# Minibinder mutations against a response regulator receiver domain from Desulfuromonas thiophila

An arginine projects from a helix of the target, a response regulator receiver domain-containing protein from Desulfuromonas thiophila, within reach of two acidic side chains of a 68-residue minibinder. All structures and effects described here come from computation, not experiment.

Target sequence: MNSTLDVLITRAENRTATQEEQLHQLARQTGGRPLSVANLAEAVSALRNCDQPIVLLSERFDRSSALEMIRLLRQCNRRVRIILLADTDNVSFLRQARSAGIFYHALEPRSEEDLAELKLALHSAVEQCHEQQQAEQREHRLWRHLATALG

Starting binder: MRRPVDHDEVARYLAQLFAIRGSDPDGYPATFQDQFLFQAGFDVDSLSDEELAEIQREAAEIYRRRNA

Predicted starting complex, target first:
Amino acid sequence: MNSTLDVLITRAENRTATQEEQLHQLARQTGGRPLSVANLAEAVSALRNCDQPIVLLSERFDRSSALEMIRLLRQCNRRVRIILLADTDNVSFLRQARSAGIFYHALEPRSEEDLAELKLALHSAVEQCHEQQQAEQREHRLWRHLATALG
Amino acid sequence: MRRPVDHDEVARYLAQLFAIRGSDPDGYPATFQDQFLFQAGFDVDSLSDEELAEIQREAAEIYRRRNA
Repeated sequence: MNSTLDVLITRAENRTATQEEQLHQLARQTGGRPLSVANLAEAVSALRNCDQPIVLLSERFDRSSALEMIRLLRQCNRRVRIILLADTDNVSFLRQARSAGIFYHALEPRSEEDLAELKLALHSAVEQCHEQQQAEQREHRLWRHLATALG
Repeated sequence: MRRPVDHDEVARYLAQLFAIRGSDPDGYPATFQDQFLFQAGFDVDSLSDEELAEIQREAAEIYRRRNA
């Protein structure tokens, strides 16, 4: 496995420098490359340059609602996996975000439980990306083999 | 197709979450519990807020009995 997966970390106003570093460390620990994005325009630009990006999306990253942001990011890159970092423990909101197409819901980390759940989400997203890459590589080798045999 | 929700079965699944995490059920995020059940394949979206809260309380009781 030679490709490194980009983990876009969206800005949150009330996140401390320590909390920001925790997110970067978590991305590295799961095998991703952390990339900070300061605003929605940067996020969109970064998504267009990534194959299978993972996005840690702060609920209040932009003035747009979280649901609108989720839909936009998925339109920008259909292979994106969005992990929502919600401000509050709200099941109704979780279910709306799930319907809008997030990969996983977490909370903006404030406790060890929050961090543990986020680590599992990131690990799962990275594993799914690697599985997709492996499946695509097998398909590509098959087509090259068939093209050679027919040729 | 999602699995129908059987309250006793779902409560037992949630109790496993508490055991795996080693976490106090009190104050453990409800969204993490809902998502765990969703990932296990249950039709959790069909549950009212009250039904989900009742199941979460039952799961907490199961966990505490095992750890008393």

Residues numbered up to 68 belong to the binder, and all higher numbers cited belong to the target. The arginine is R95, which shares its helix with V91, L94 and R98. The site continues across a loop (D89, N90) and a strand (Y104, H105, L107) to an acidic helix (E113, D114, E117). The binder's second helix supplies most contacts, aided by its other helices and loops. Each candidate is built on, and compared with, the incumbent, the best design so far.

## D34->E + Q35->N + Q39->D

With D34->E + Q35->N + Q39->D, all in the second helix, computed binding goes down. E34 keeps the salt bridges to R95 and R98. N35 adds a hydrogen bond to E117, and D39 adds one to Y104. However, the binder's D45 loses its salt bridge to R95 and F32 leaves A106, which may offset those gains.

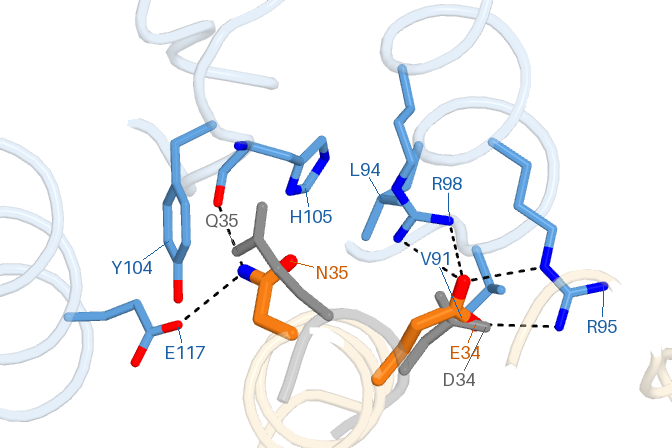
D34->E and Q35->N near R95, R98, H105 and E117, with old side chains gray, new ones orange and target residues blue. Each close-up shows one of several predicted models, with close polar atoms joined by dashes; only those that persist from model to model count as bonds in the text.

## A30->S + Q35->N

A30->S + Q35->N is predicted to improve binding, and this candidate becomes the incumbent. S30, early in the second helix, retains the backbone hydrogen bond to D89. N35 still bonds to the H105 backbone and now also to R98 and E117. The shorter amide plausibly fits this polar spot better, although the effects of the two mutations are not separated.

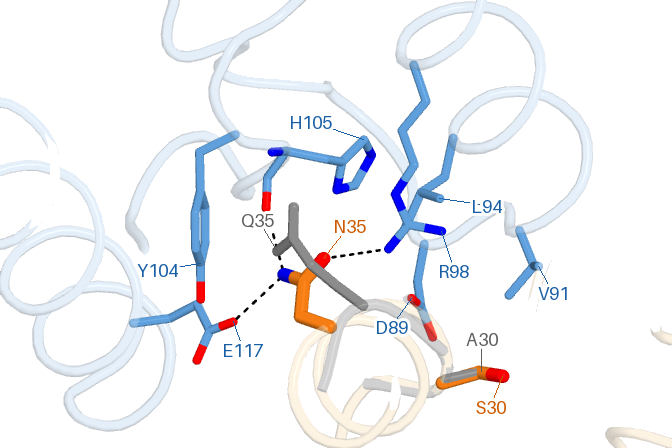
A30->S and Q35->N with D89, R98, H105 and E117.

## Q16->E + D34->E

Computed binding goes down sharply with Q16->E + D34->E. Position 16, in the first helix, has no lasting target contact either way. E34 keeps only the salt bridge to R98, giving up L94 and R95. D45 also loses R95, and a new bridge from the binder's D49 apparently fails to compensate.

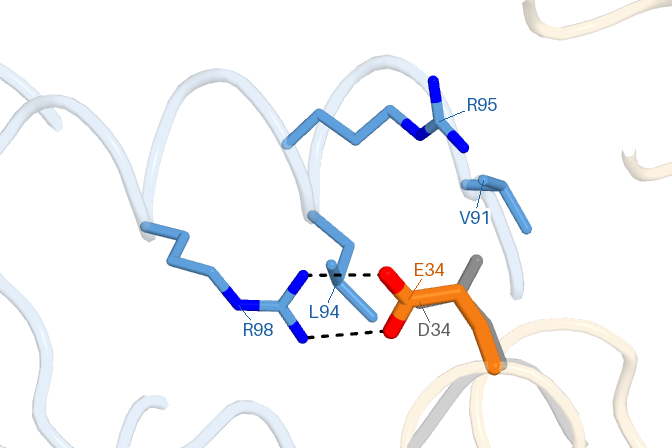
D34->E beside L94, R95 and R98.

## A15->P + D34->E + Q39->D

A15->P + D34->E + Q39->D makes computed binding go up, and all three are carried forward. Here E34 bridges both arginines while lying against L94 and R95. D39 turns a simple contact with Y104 into a hydrogen bond. P15, in the first helix, makes no steady contact. This design differs from the first candidate only by P15 and S30, so the value of the interface mutations seems to depend on context.

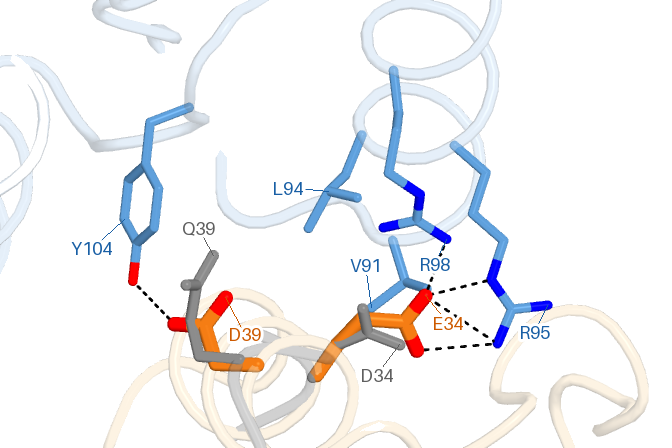
D34->E and Q39->D with R95, R98 and Y104.

## S23->N + P29->E + L52->M

S23->N + P29->E + L52->M is predicted to impair binding severely, and the complex cannot be modelled reliably. In the incumbent, loop residues S23 and P29 graze E113 and rest on L107, respectively, while L52 in the third helix meets V91. Replacing a rigid proline with an acid near D89 and D114 is one possible cause.

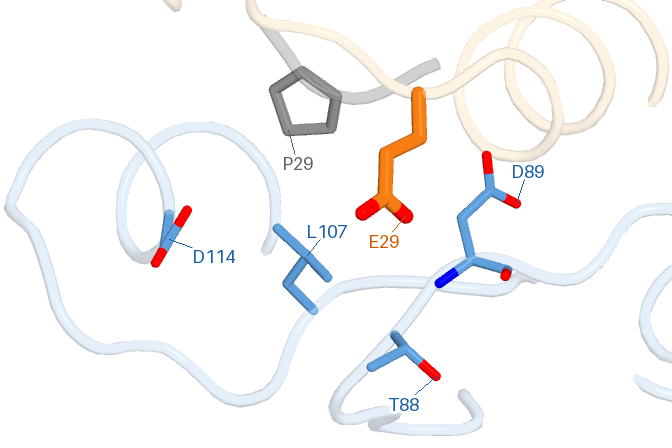
P29->E near D89, L107 and D114.

## F38->K + L47->V

Under F38->K + L47->V, computed binding goes far down and the binder's placement becomes uncertain. F38 lies against R98, where a lysine would put like charges together. L47 bonds to R95 through its backbone, and a branched valine might reshape that loop.

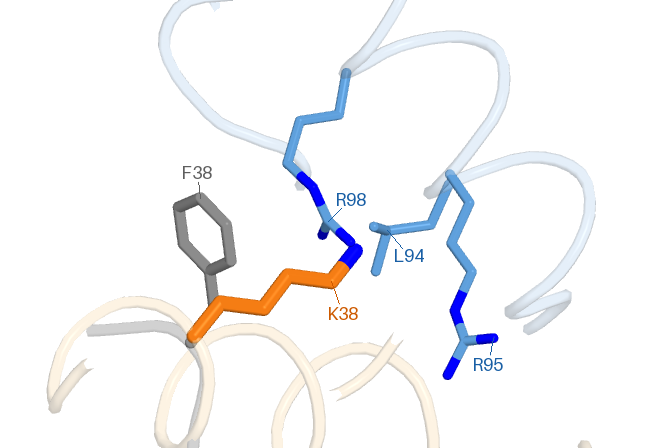
F38->K near R95 and R98, with the variant laid onto the earlier pose.

## Y28->R + T31->V

Y28->R + T31->V is predicted to impair binding greatly, leaving no dependable arrangement. Y28 is a loop residue touching E113. T31 nestles among N90, V91, L94 and H105 and hydrogen-bonds to D89 through both backbone and side chain. Valine has a similar shape but no hydroxyl, which may matter here.

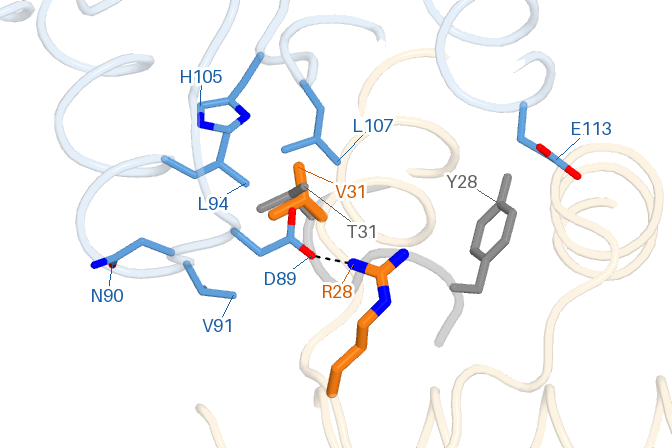
Y28->R and T31->V among D89, L94, H105 and E113.

## S30->A + L52->I

For S30->A + L52->I, computed binding goes down steeply. A30 preserves the backbone bond to D89, whereas I52 only grazes V91 and R95, and D49 gains a salt bridge to R95. Looser packing at V91 may contribute, but these small changes do not explain so large a drop.

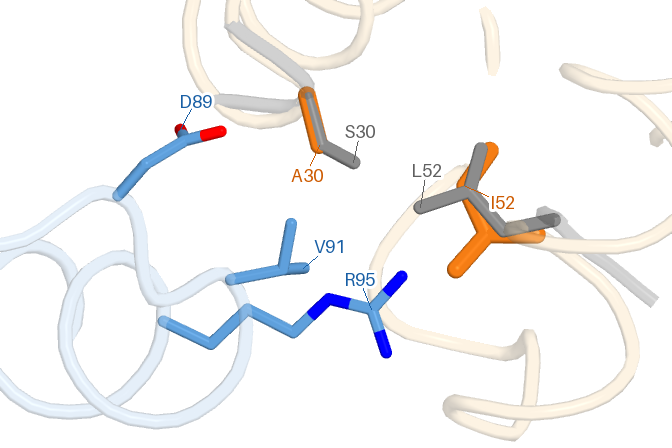
S30->A and L52->I with D89, V91 and R95.

## S23->Y + N35->Q

S23->Y + N35->Q is predicted to impair binding substantially. Y23 reaches E113 and bonds to its backbone, while Y28 moves from E113 to a hydrogen bond with E117. Q35 still touches Y104 and H105 but lacks asparagine's bonds to the H105 backbone and E117. The longer amide probably fits less well.

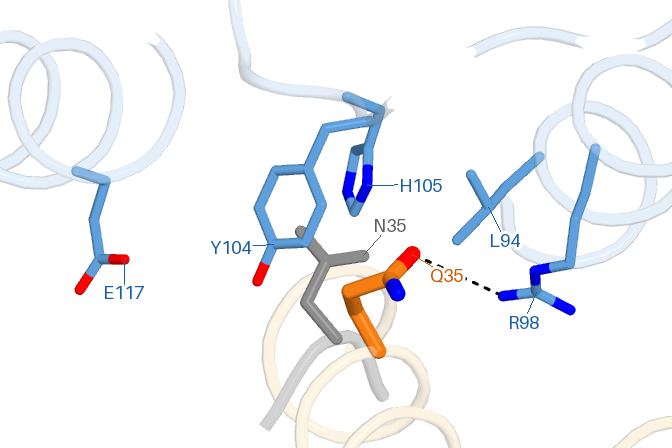
N35->Q beside Y104, H105 and E117.

## T31->I + E34->L + D45->T

Computed binding goes down drastically with T31->I + E34->L + D45->T, and no trustworthy complex emerges. The mutations remove the hydroxyl that engages D89 and both carboxylates that pair with R95 and R98. Added hydrophobic surface is unlikely to replace those polar partners.

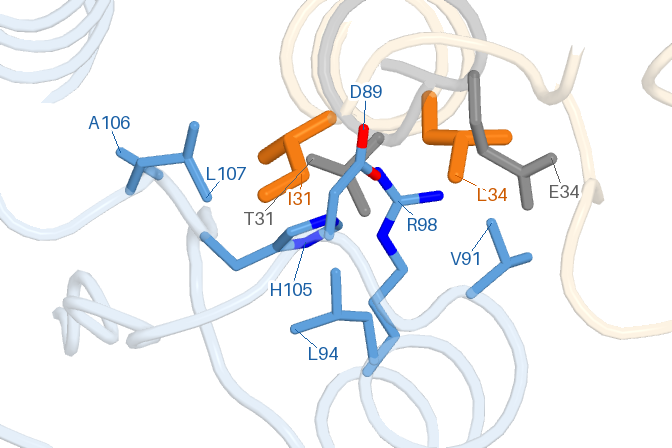
T31->I and E34->L near D89, L94 and R98.

## N35->S + F38->Y

N35->S + F38->Y is predicted to impair binding heavily, with the docking left in doubt. Serine is probably too short to link the H105 backbone and E117 as asparagine does. Tyrosine adds a hydroxyl to the ring beside R98, and its share of the loss is unknown.

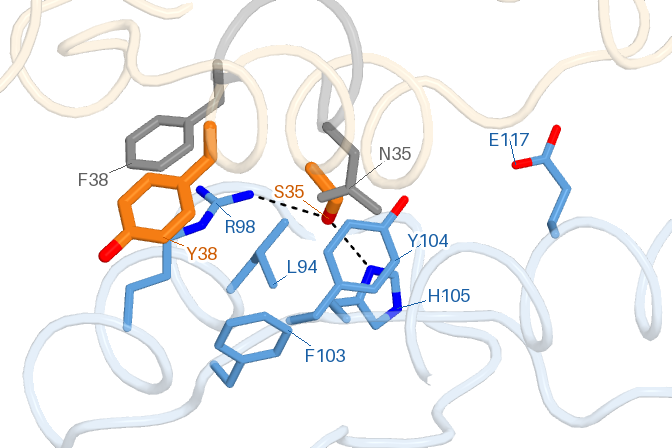
N35->S and F38->Y with R98, H105 and E117.

## P29->F + F38->Y + L52->V

With P29->F + F38->Y + L52->V, computed binding goes down by a wide margin. Y38 maintains the contact with R98. F29, however, leaves L107 and merely brushes V91, the smaller V52 withdraws from V91, and S30 loses its bond to D89. Those losses appear to outweigh a new salt bridge between the binder's R21 and D114.

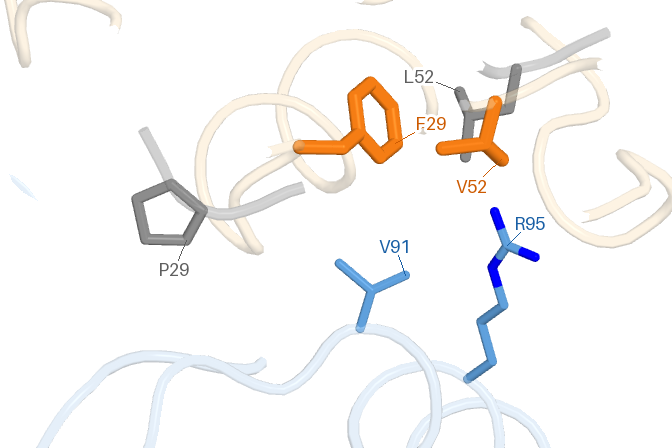
P29->F and L52->V near V91 and R95, with the old binder laid onto the new pose.

## S23->E + N35->M + D39->F

S23->E + N35->M + D39->F is predicted to impair binding, and the binder shifts on the target. E23 brings a like charge close to E113. M35 and F39 trade hydrogen bonds for packing around Y104, with F39 extending to F103 and S124. The first helix gains contacts, but P29 leaves L107 and T31 loses its backbone bond to D89, suggesting a poor exchange overall.

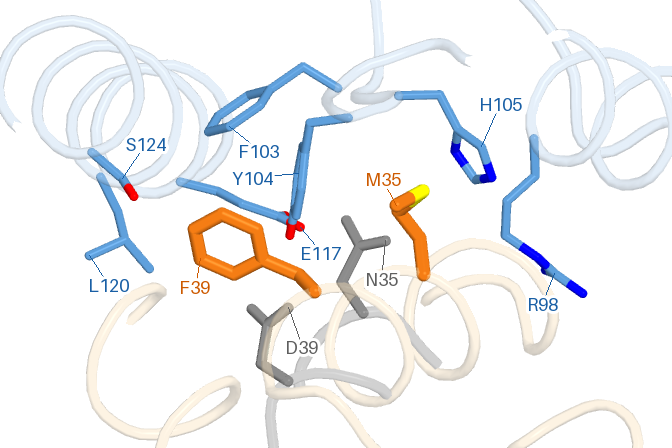
N35->M and D39->F with F103, Y104, H105 and S124.

## Y28->F + P29->N + F32->Y

Y28->F + P29->N + F32->Y sends computed binding far down, without a credible binding mode. In the incumbent, F32 sits among A106, L107, D114 and E117, where an extra hydroxyl may not fit. Losing the proline at L107, or the Y28 hydroxyl near E113, could also contribute.

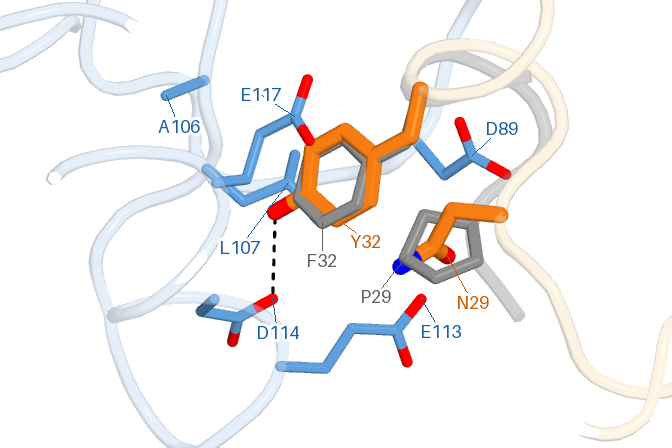
P29->N and F32->Y near L107, D114 and E117.

## F32->Y + F38->Q + L47->E

F32->Y + F38->Q + L47->E is predicted to impair binding strongly, and the binder's position is unresolved. Tyrosine at 32 is again suspect but again not tested alone. The candidate also removes the ring lying against R98 and puts a charge into the loop whose backbone holds R95.

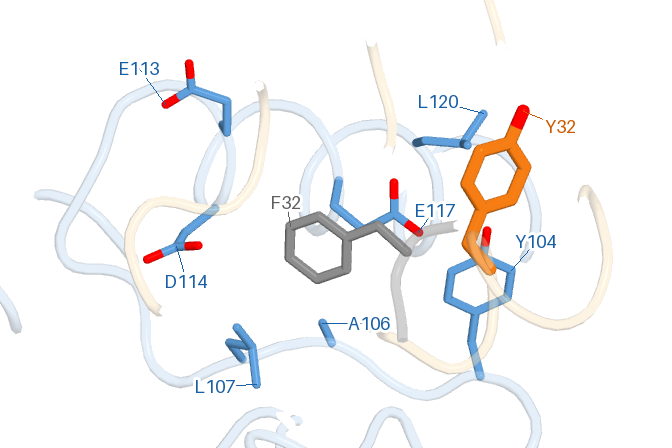
F32->Y near L107, D114 and E117, with the variant laid onto the earlier pose.

## Q33->K + Q56->M

Computed binding goes up with Q33->K + Q56->M, which gives a new incumbent. Neither position, in the second and third helices respectively, steadily touches the target before or after. Elsewhere, the binder's I20 settles against A116, E117 and L120, while Y28 leaves E113 and F32 leaves A106 and L107. The benefit is presumably indirect, perhaps a small adjustment of the helices.

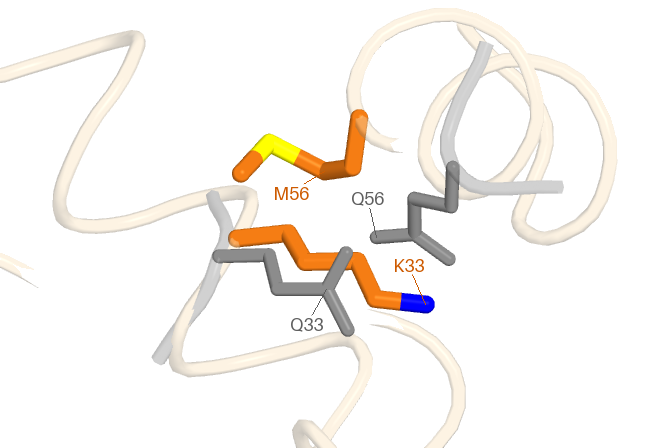
Q33->K and Q56->M, with no target residue close enough to be drawn.

## R21->K + P29->L + L47->T

R21->K + P29->L + L47->T is predicted to impair binding markedly, and the modelled complex is unreliable. R21, in the first helix, forms salt bridges with D114 and E117. Lysine keeps the charge but may not span both acids. The loops contacting D89, L107 and R95 change too, so the cause remains open.

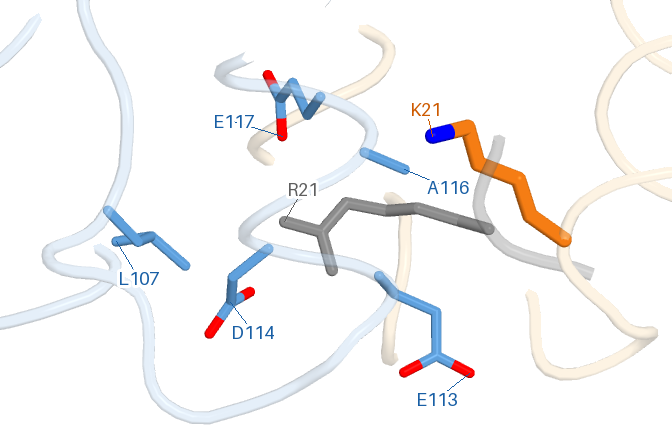
R21->K facing E113, D114 and E117, with the variant laid onto the earlier pose.

## R21->T + L47->P

With R21->T + L47->P, computed binding goes down sharply and no convincing placement is found. Threonine offers neither charge nor reach toward the acidic helix. Proline restricts the backbone and could distort the loop that bonds to R95.

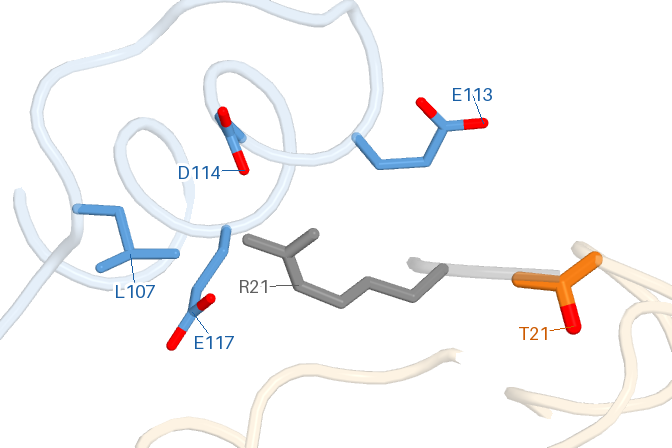
R21->T facing D114 and E117, with the variant laid onto the earlier pose.

## T31->S + N35->S

T31->S + N35->S is predicted to impair binding considerably. S31 keeps only the backbone bond to D89, losing the side-chain bond and the surrounding packing. S35 touches Y104 but no longer hydrogen-bonds to it, the H105 backbone or E117. Both serines appear too small for their sites.

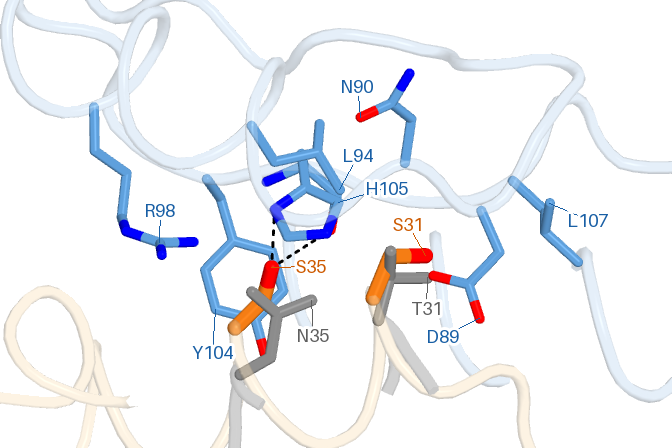
T31->S and N35->S with D89, L94, Y104 and H105.

## The final design and what the target favors

The best design carries A15->P + A30->S + Q33->K + D34->E + Q35->N + Q39->D + Q56->M. Its computed binding goes far up from the start, and its interface is modelled with confidence.

Final binder: MRRPVDHDEVARYLPQLFAIRGSDPDGYPSTFKENFLFDAGFDVDSLSDEELAEIMREAAEIYRRRNA

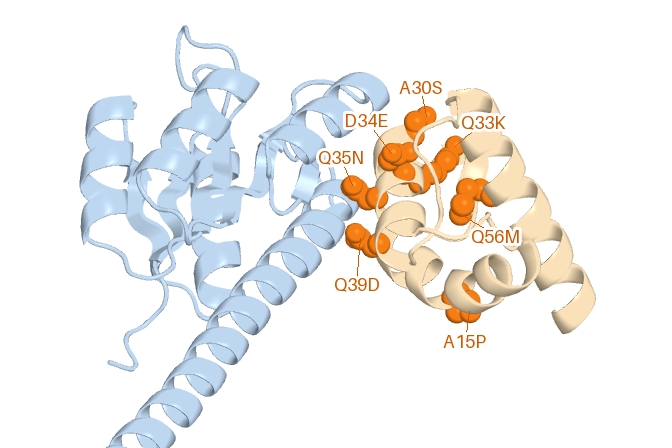
The final complex, with the target pale blue, the binder pale orange and side chains that differ from the start as orange spheres.

Because every candidate combines mutations, preferences at single positions are inferences. The predictions favor a threonine at binder position 31, offering a hydroxyl to D89 and enough bulk for the hollow beside V91 and L94. At 35 they favor asparagine, which links Y104, the H105 backbone and E117.

On either side, the predictions favor complementary charge. Acids at 34 and 45 face R95 and R98, supported by phenylalanine at 38 and backbone bonds from V44 and L47. Arginine at 21 faces D114 and E117, with hydrophobic I20 and F32 nearby and P29 against L107.

The changes to avoid, by these predictions, are removing those charges, placing like charges near R98 or E113, resizing T31 or N35, and replacing P29, F32, F38, L47 or L52. Extra contacts are not expected to help when they cost the hydrogen bonds at the center of the site.